Interviewer: The target is a DUF3800 domain-containing protein from Acinetobacter: MFGEVMFFYIDESGHTSNNLFDRTQPYLYYGVISSSVNLDILALEEISKIKRELGVDRLHAAELGEFKLAELSEYLKKVSKKFSLAFDFYRVKKEDYPVICFFDQVFDQGINPAMTWSGYWTPLRYVLLAKLNFLFTHELKKLAWEARLCSRDHEADKKVIYICEQLISQLGRLNDYRSRELFLDALTWAKNNIRELNFNAKTKREKFHFSKFNWIPSSLLGHK

The starting minibinder is: GRYMKIEVRLERDADGRPYVTAKVTDDDGDVFEHSTPLNGHNLRDVRLLIIVNLDRFLVRVRPV

A model of the two together, with the target as the first chain:
Amino acid sequence: MFGEVMFFYIDESGHTSNNLFDRTQPYLYYGVISSSVNLDILALEEISKIKRELGVDRLHAAELGEFKLAELSEYLKKVSKKFSLAFDFYRVKKEDYPVICFFDQVFDQGINPAMTWSGYWTPLRYVLLAKLNFLFTHELKKLAWEARLCSRDHEADKKVIYICEQLISQLGRLNDYRSRELFLDALTWAKNNIRELNFNAKTKREKFHFSKFNWIPSSLLGHK
Amino acid sequence: GRYMKIEVRLERDADGRPYVTAKVTDDDGDVFEHSTPLNGHNLRDVRLLIIVNLDRFLVRVRPV
Repeated sequence: MFGEVMFFYIDESGHTSNNLFDRTQPYLYYGVISSSVNLDILALEEISKIKRELGVDRLHAAELGEFKLAELSEYLKKVSKKFSLAFDFYRVKKEDYPVICFFDQVFDQGINPAMTWSGYWTPLRYVLLAKLNFLFTHELKKLAWEARLCSRDHEADKKVIYICEQLISQLGRLNDYRSRELFLDALTWAKNNIRELNFNAKTKREKFHFSKFNWIPSSLLGHK
Repeated sequence: GRYMKIEVRLERDADGRPYVTAKVTDDDGDVFEHSTPLNGHNLRDVRLLIIVNLDRFLVRVRPV
């Protein structure tokens, strides 16, 4: 129980760029493997073993053919059971990324005191995020991204205030009274206290959305 | 694509209270470490919470 360790191995596929609105490459994909063992050590041994059994120097799906892919799949099932691997997949539509940033900064219960809904720290936050995304027009998504990348605080703040006002004006499109109240309260506080949000990224590092202070999801505490 | 490894360790402080330490290594070689008290959760809950909050870890966009 105590002294337990878990490892998460997260790989992003898809093209990463500041042009989130390139319709030819609309998605980012994230594969997550988790285990109670350090696969960096143990997976090397198992990968070497399967390379020997398949008679190949590398494991590349396009090069393996149907029979070798089937053998690899069966072997990976055995490895997954041996190491108790868990697999999770996540897809992000690039055009929605500004909405995710907006949600995380504006509706952060640790920053916005009007955000009183305890479900924010649970998987139910995705329901709220989906409703927020429904309210965002394509134009507002572009504006939110412009605000995120803007180095000048005053200009970024004006954009975020405008987005808040537009979202408030659209709340009638939600069919759920409690969601309308929650969004109204949170968005009204945000536009009236815009400097507390620090929405725009001041540095290249801040554009990556990782906070040095929040590398563990804050919902682990259940009280943020 | 980007790659990141997260090591999560369940520990006890000097008073015997449980806490969690997360060590994140990204593909730039930067290492970030954070510890926080564990309030009623266990490691299965930690895994679920990390997956639910993937948008905080995984939607970071690197300039081209």

Designer: All structures and binding effects here are predictions, not measurements.

Interviewer: Do the binder substitutions R9W and R60E help, hurt or do nothing?

Designer: R9 rests on target V5, while R60 has no steady partner. The pair is predicted to hurt. W9 still meets V5 and E60 grazes target R91, but the binder shifts and its L10 loses backbone hydrogen bonds, a possible cause.

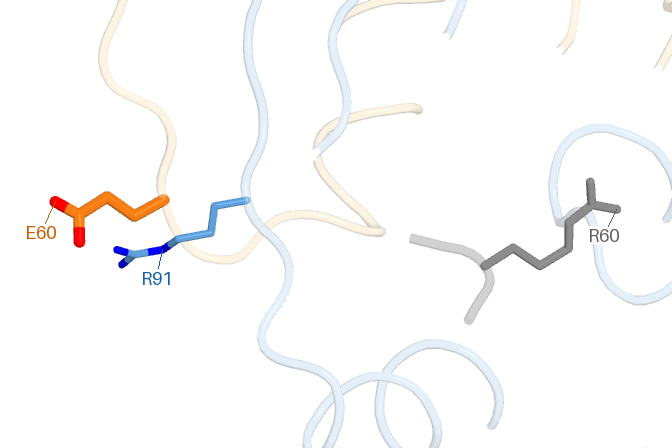
R60E near target R91, old binder overlaid on the new pose, with the old side chain gray, the new orange and target residues blue. In every panel, a dashed line is a polar contact in that particular model; some don't hold up in repeat predictions, and the text doesn't count them.

Interviewer: Is V52I with D55W a downgrade?

Designer: V52 contacts target T122 and P123; D55 skims target Y90 and R125. It is a lateral move in the predictions. I52 keeps P123, and W55 finds no lasting partner for its large ring.

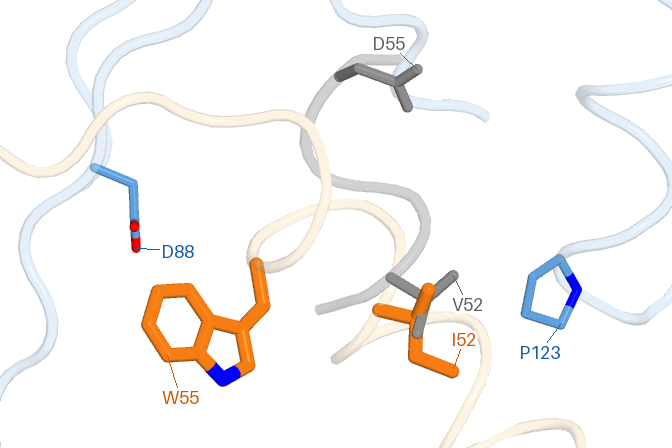
V52I and D55W with target D88 and P123, old binder overlaid on the new pose.

Interviewer: What happens to affinity with L10P and F32V?

Designer: L10 makes backbone hydrogen bonds with target G3 and E4; F32 brushes target R205. Predicted affinity holds steady. V32 has no stable contact. Proline, lacking an amide hydrogen, gives up the bonds but lies against target F2, G3 and E4, perhaps compensating.

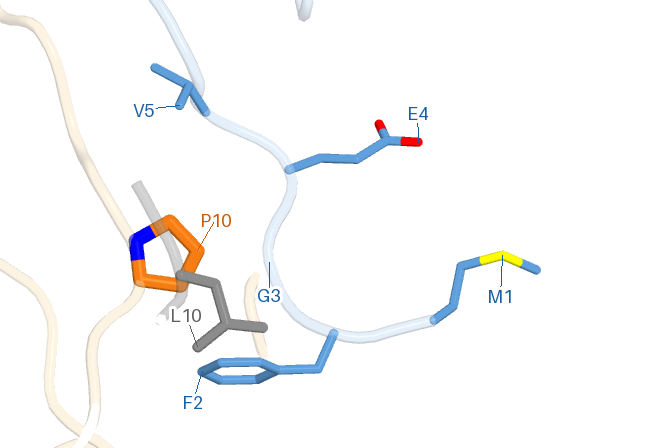
L10P beside target M1 through V5.

Interviewer: And if those positions become L10K and F32I, which way does binding move?

Designer: From the same starting contacts, predicted binding stays flat. K10 keeps the backbone bond to target E4, and I32 reaches target F213. Leucine seems dispensable here.

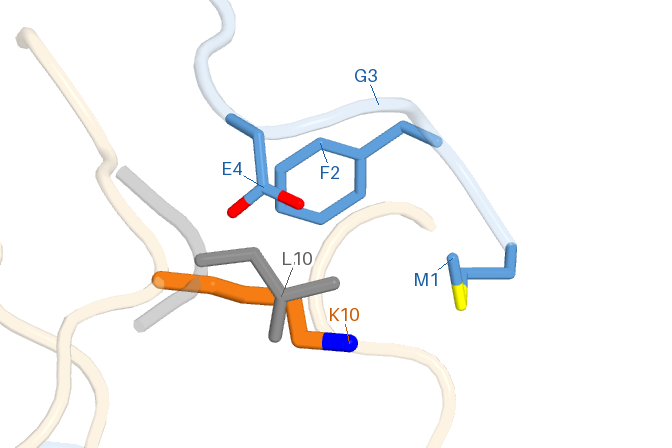
L10K beside target M1 through E4.

Interviewer: Does V59F strengthen, weaken or preserve binding?

Designer: V59, on the binder's helix, lightly touches target Y90, V92 and I100. Binding is preserved, by this estimate. F59 meets target W215 in a shifted pose, with no evident net benefit. The starting design remains the running best.

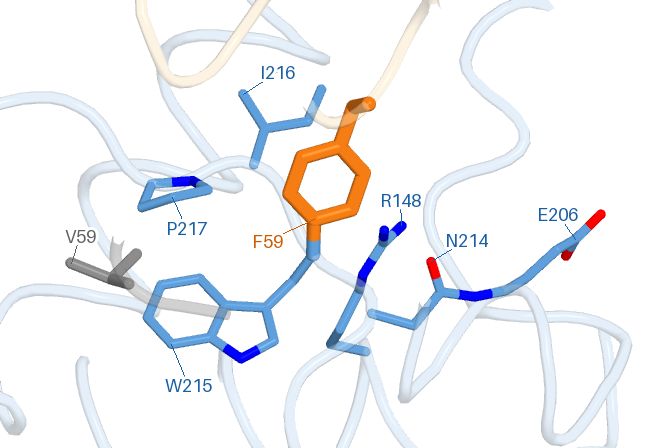
V59F near target W215 and its neighbors, old binder overlaid on the new pose.

Interviewer: How do you rate N39R with F57I?

Designer: Loop residue N39 has no steady partner; helix residue F57 lies against target F210 and W215. The pair is predicted to help and becomes the running best. R39 stays free, I57 keeps W215, and the binder resettles so that its D26, D28 and D30 form salt bridges with target K204. That charge pairing may explain the gain.

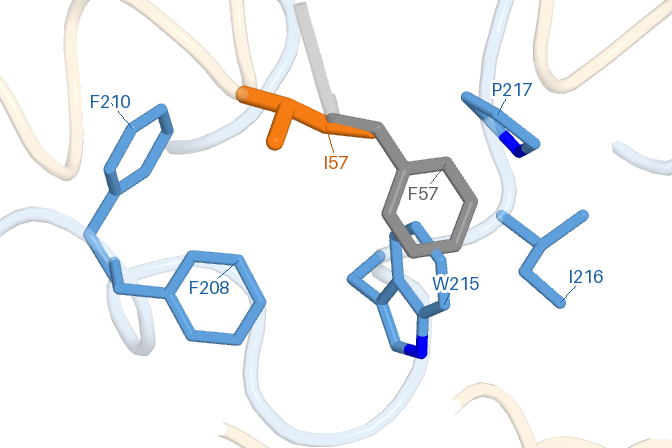
F57I among target F208, F210, W215, I216 and P217.

Interviewer: Would K5I, V59S and V64E together be a step down?

Designer: K5 touches target F7 and Y9, hydrogen-bonds to N38 and pairs with D40. V59 now contacts target Y97 and C101, and V64 target L149. Yes, a predicted downgrade. I5 keeps only Y9, S59 only Y97, and E64 grazes target N18. Both polar and hydrophobic losses could contribute.

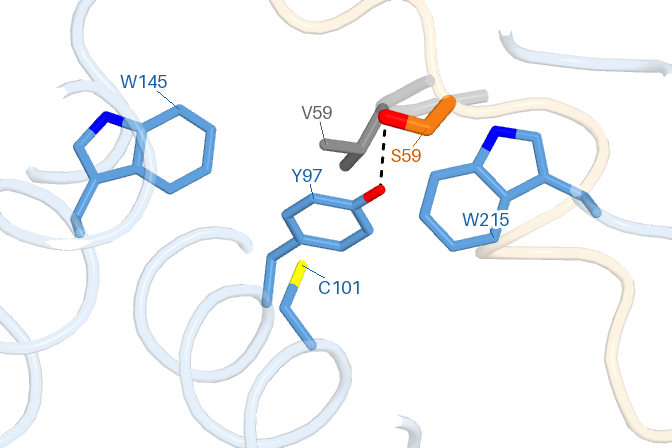
V59S with target Y97, C101, W145 and W215.

Interviewer: What do D27E, R56A and R60K do to affinity?

Designer: D27 has no regular partner, while both helix arginines form salt bridges with target D104. Computed affinity falls. E27 sits near the like-charged target E12, A56 touches target Y126, and K60 disengages. Trading attraction for repulsion is a plausible cause, though no substitution is isolated.

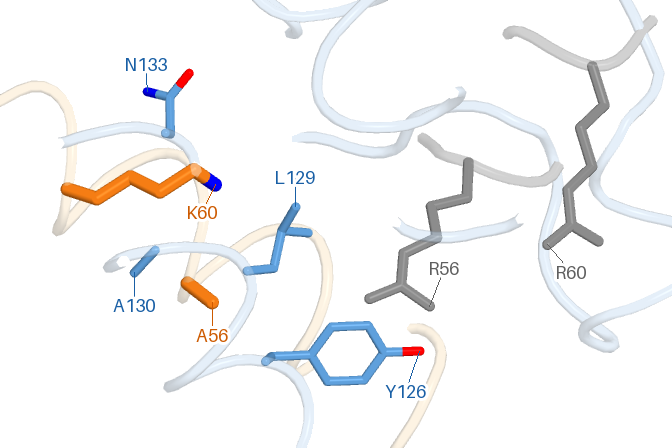
R60K and R56A with target Y126, L129, A130 and N133, old binder overlaid on the new pose.

Interviewer: Suppose the running best acquires R47K. Where does binding go?

Designer: R47, on the helix, lies along target M6 and F8, hydrogen-bonds to S34 and pairs with D88. Downward, the predictions say. Lysine retains the hydrophobic contacts but neither polar one, so arginine's reach and branched head probably matter beyond its charge.

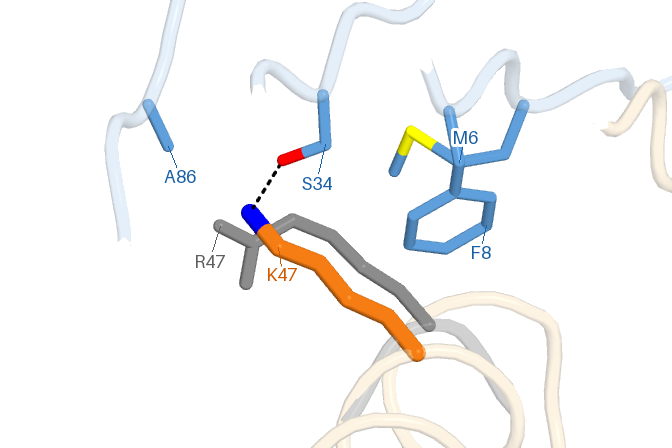
R47K with target M6, F8, S34 and A86, old binder overlaid on the new pose.

Interviewer: What is your estimate for L10T?

Designer: L10 now touches target M1 and F2, alongside its backbone bonds to G3 and E4. Modelled binding is preserved. Threonine keeps those bonds and swaps hydrophobic contact for hydrogen bonds to the target backbone at M1 and E4, apparently an even trade.

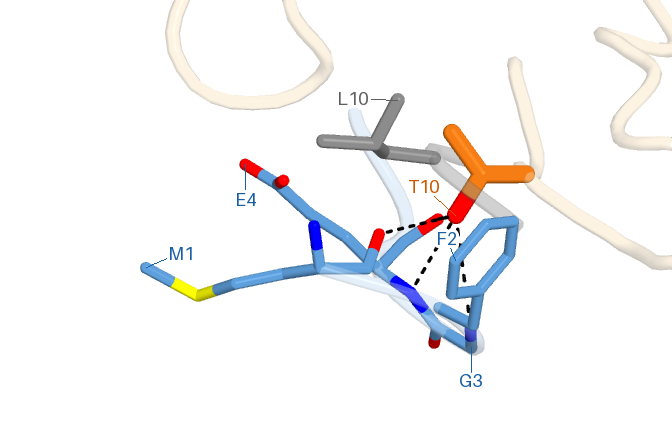
L10T beside target M1 through E4.

Interviewer: Is M4I helpful, harmful or neutral?

Designer: M4, in the first strand, meets target I10 through backbone pairing and packing. It is predicted to help, and is carried forward. I4 keeps both interactions, while binder H41 gains contact with target L221, and binder L43 with target V5. Beta-branched isoleucine suits strands and may steady this one.

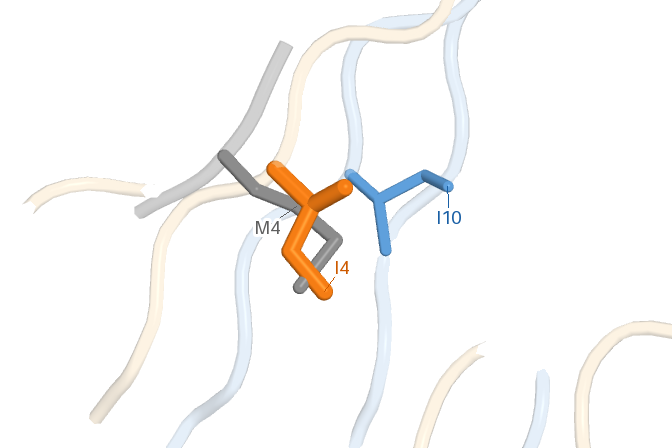
M4I against target I10.

Interviewer: Should the candidate with R9N, R39F and R56D count as a downgrade?

Designer: R9 contacts target V5, and R39 skims target L221 through H223. R56 pairs with target D108 and lies against Y120, W121 and R125. Yes, by prediction. N9 makes only glancing contact and F39 nothing steady. D56 hydrogen-bonds to Y120 but brings negative charge beside target D104, which probably contributes.

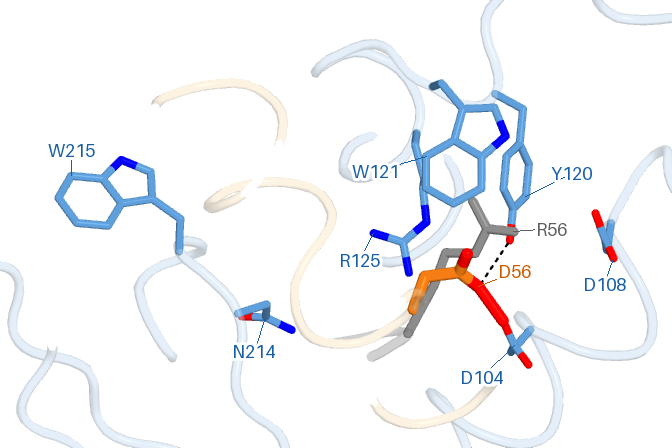
R56D among target D104, D108, Y120, W121 and R125.

Interviewer: How does affinity respond to F32E?

Designer: F32, in the third strand, now rests against target K204 and F208. Predicted affinity drops. E32 finds no partner, and binder D26 and D30 lose their bridges to K204. Valine and isoleucine are tolerated in earlier paired candidates, so the trouble may be another acid replacing a hydrophobic group near those aspartates.

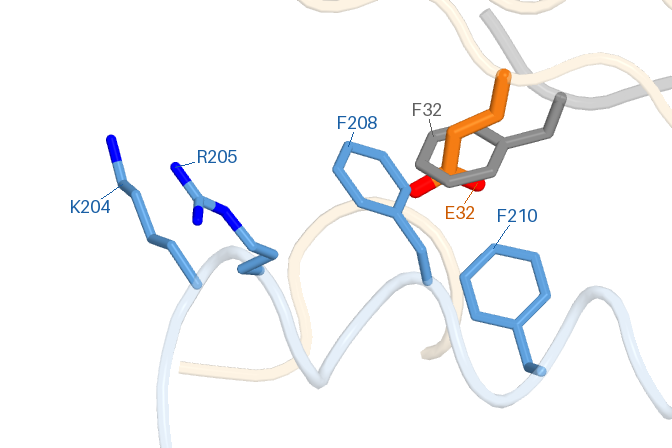
F32E with target K204, R205, F208 and F210.

Interviewer: Which direction would the reversion R39N take binding?

Designer: R39 only brushes target L221 through H223. Probably nowhere: the prediction is flat, so R39 stays. N39 touches L221 while binder H41 lets go of it. This suggests F57I drives the earlier paired gain, although the background now differs.

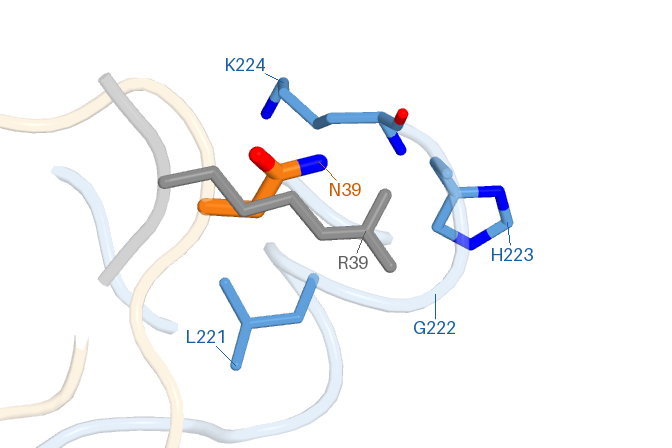
R39N beside target L221 through K224.

Interviewer: Would you expect L10N to strengthen, weaken or preserve binding?

Designer: L10 touches target M1 and bonds to the backbone of G3 and E4. Weaken, by this estimate. N10 keeps only the E4 bond, but so does the tolerated lysine, so local contacts don't explain it. The pose shifts and binder D26 and D28 lose target K204, which may matter more.

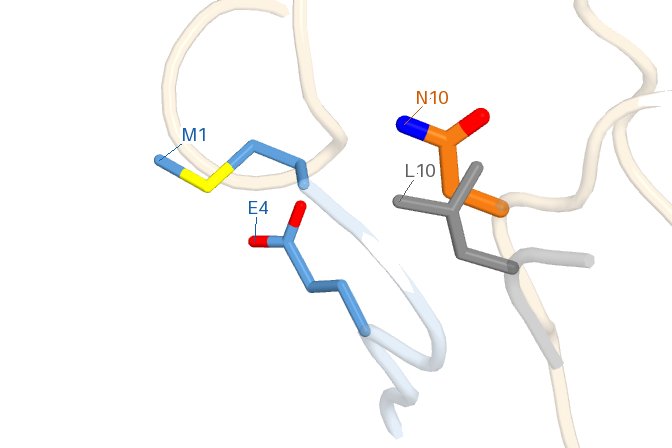
L10N with target M1 and E4.

Interviewer: How do H41Q, L43M and I51L rate together?

Designer: Loop residue H41 contacts target L221. On the helix, L43 covers target E4, V5 and M6, and I51 meets target D88. They are predicted to help, giving a new running best. Q41 adds a hydrogen bond to L221's backbone, and M43 keeps the same partners. L51 adds contact with target F8 and a hydrogen bond from its backbone to target Y90. The fit seems closer, but credit belongs to the set.

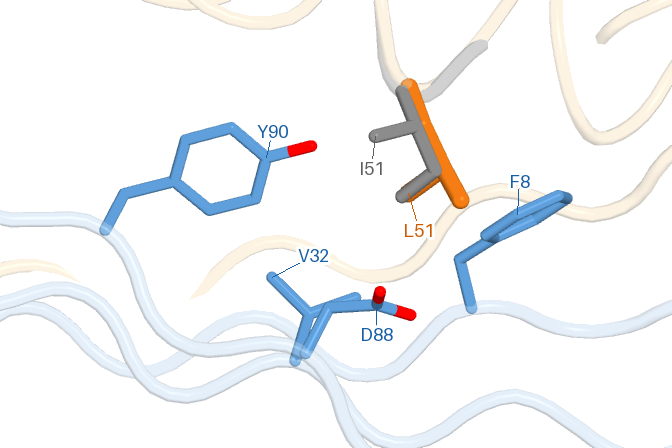
I51L among target F8, V32, D88 and Y90.

Interviewer: Is R47P a step down from there?

Designer: R47 still engages target M6, F8, S34 and D88. Yes, a computed downgrade. Like lysine, proline keeps M6 and F8 but loses the polar partners, the likely shared cause. It may also disturb the helix.

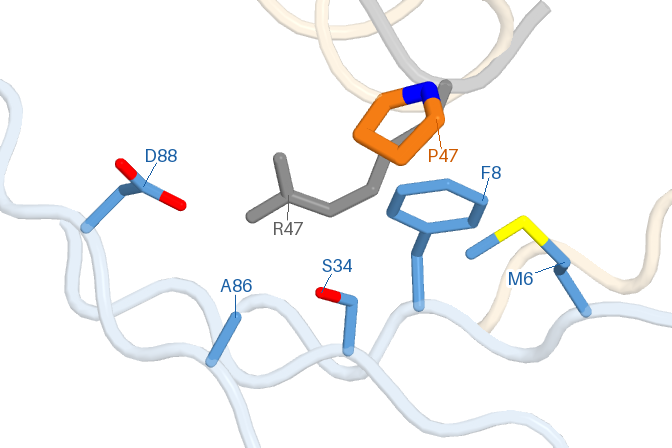
R47P with target M6, F8, S34, A86 and D88.

Interviewer: What happens to affinity with I6L?

Designer: I6, in the first strand, pairs with target F8's backbone and nestles against F8 and I10. Modelled affinity falls. L6 keeps F8 but loses I10, and binder L51 also slips off F8. The isomers differ in branching, so shape appears to matter.

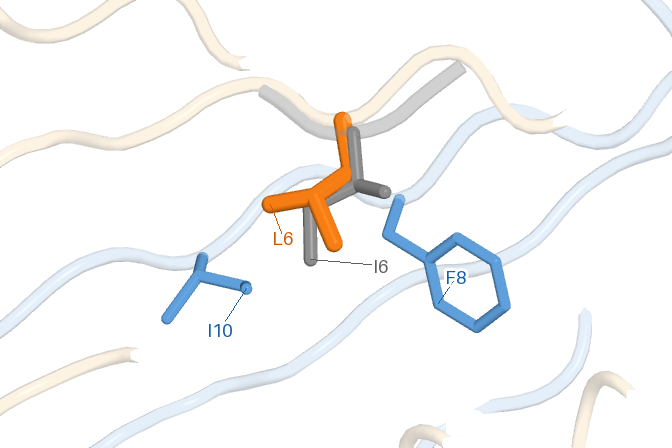
I6L against target F8 and I10.

Interviewer: Which design comes out best overall?

Designer: The one carrying M4I, N39R, H41Q, L43M, I51L and F57I. It is predicted to bind far better than the start, with a confidently modelled interface.

Its sequence is: GRYIKIEVRLERDADGRPYVTAKVTDDDGDVFEHSTPLRGQNMRDVRLLILVNLDRILVRVRPV

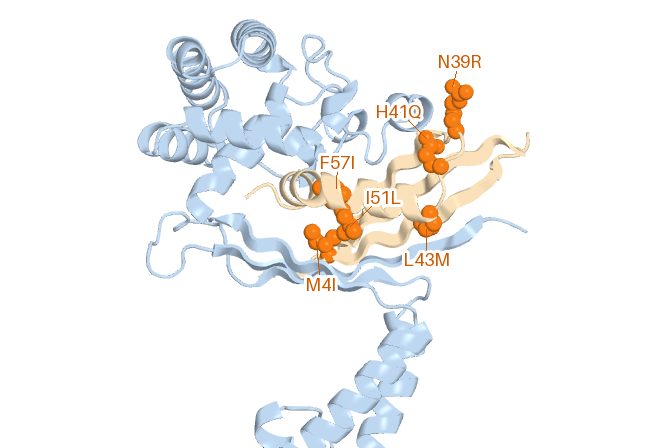
The final complex, target pale blue and binder pale orange, with side chains that differ from the start as orange spheres.

Interviewer: What does this target want from a binder?

Designer: The predictions favor a binder strand paired along the target backbone from G3 to E12, with isoleucines at positions 4 and 6 against target I10, and K5 reaching target D40.

On the helix, they favor R47 for target S34 and D88, and R56 and R60 for the acidic target D104 and D108. Hydrophobic side chains fill in between: L51 on target F8, I57 on target W215, and V59 on target Y97 and C101. Elsewhere, binder D26, D28 and D30 surround target K204, and Q41 bonds to target L221. Support is most direct for positions 4, 6 and 47, each changed alone.

They disfavor lysine or proline at binder position 47, leucine at 6, glutamate at 32, and asparagine at the otherwise tolerant 10. Combined substitutions also caution against removing the positive charges at 5, 56 and 60.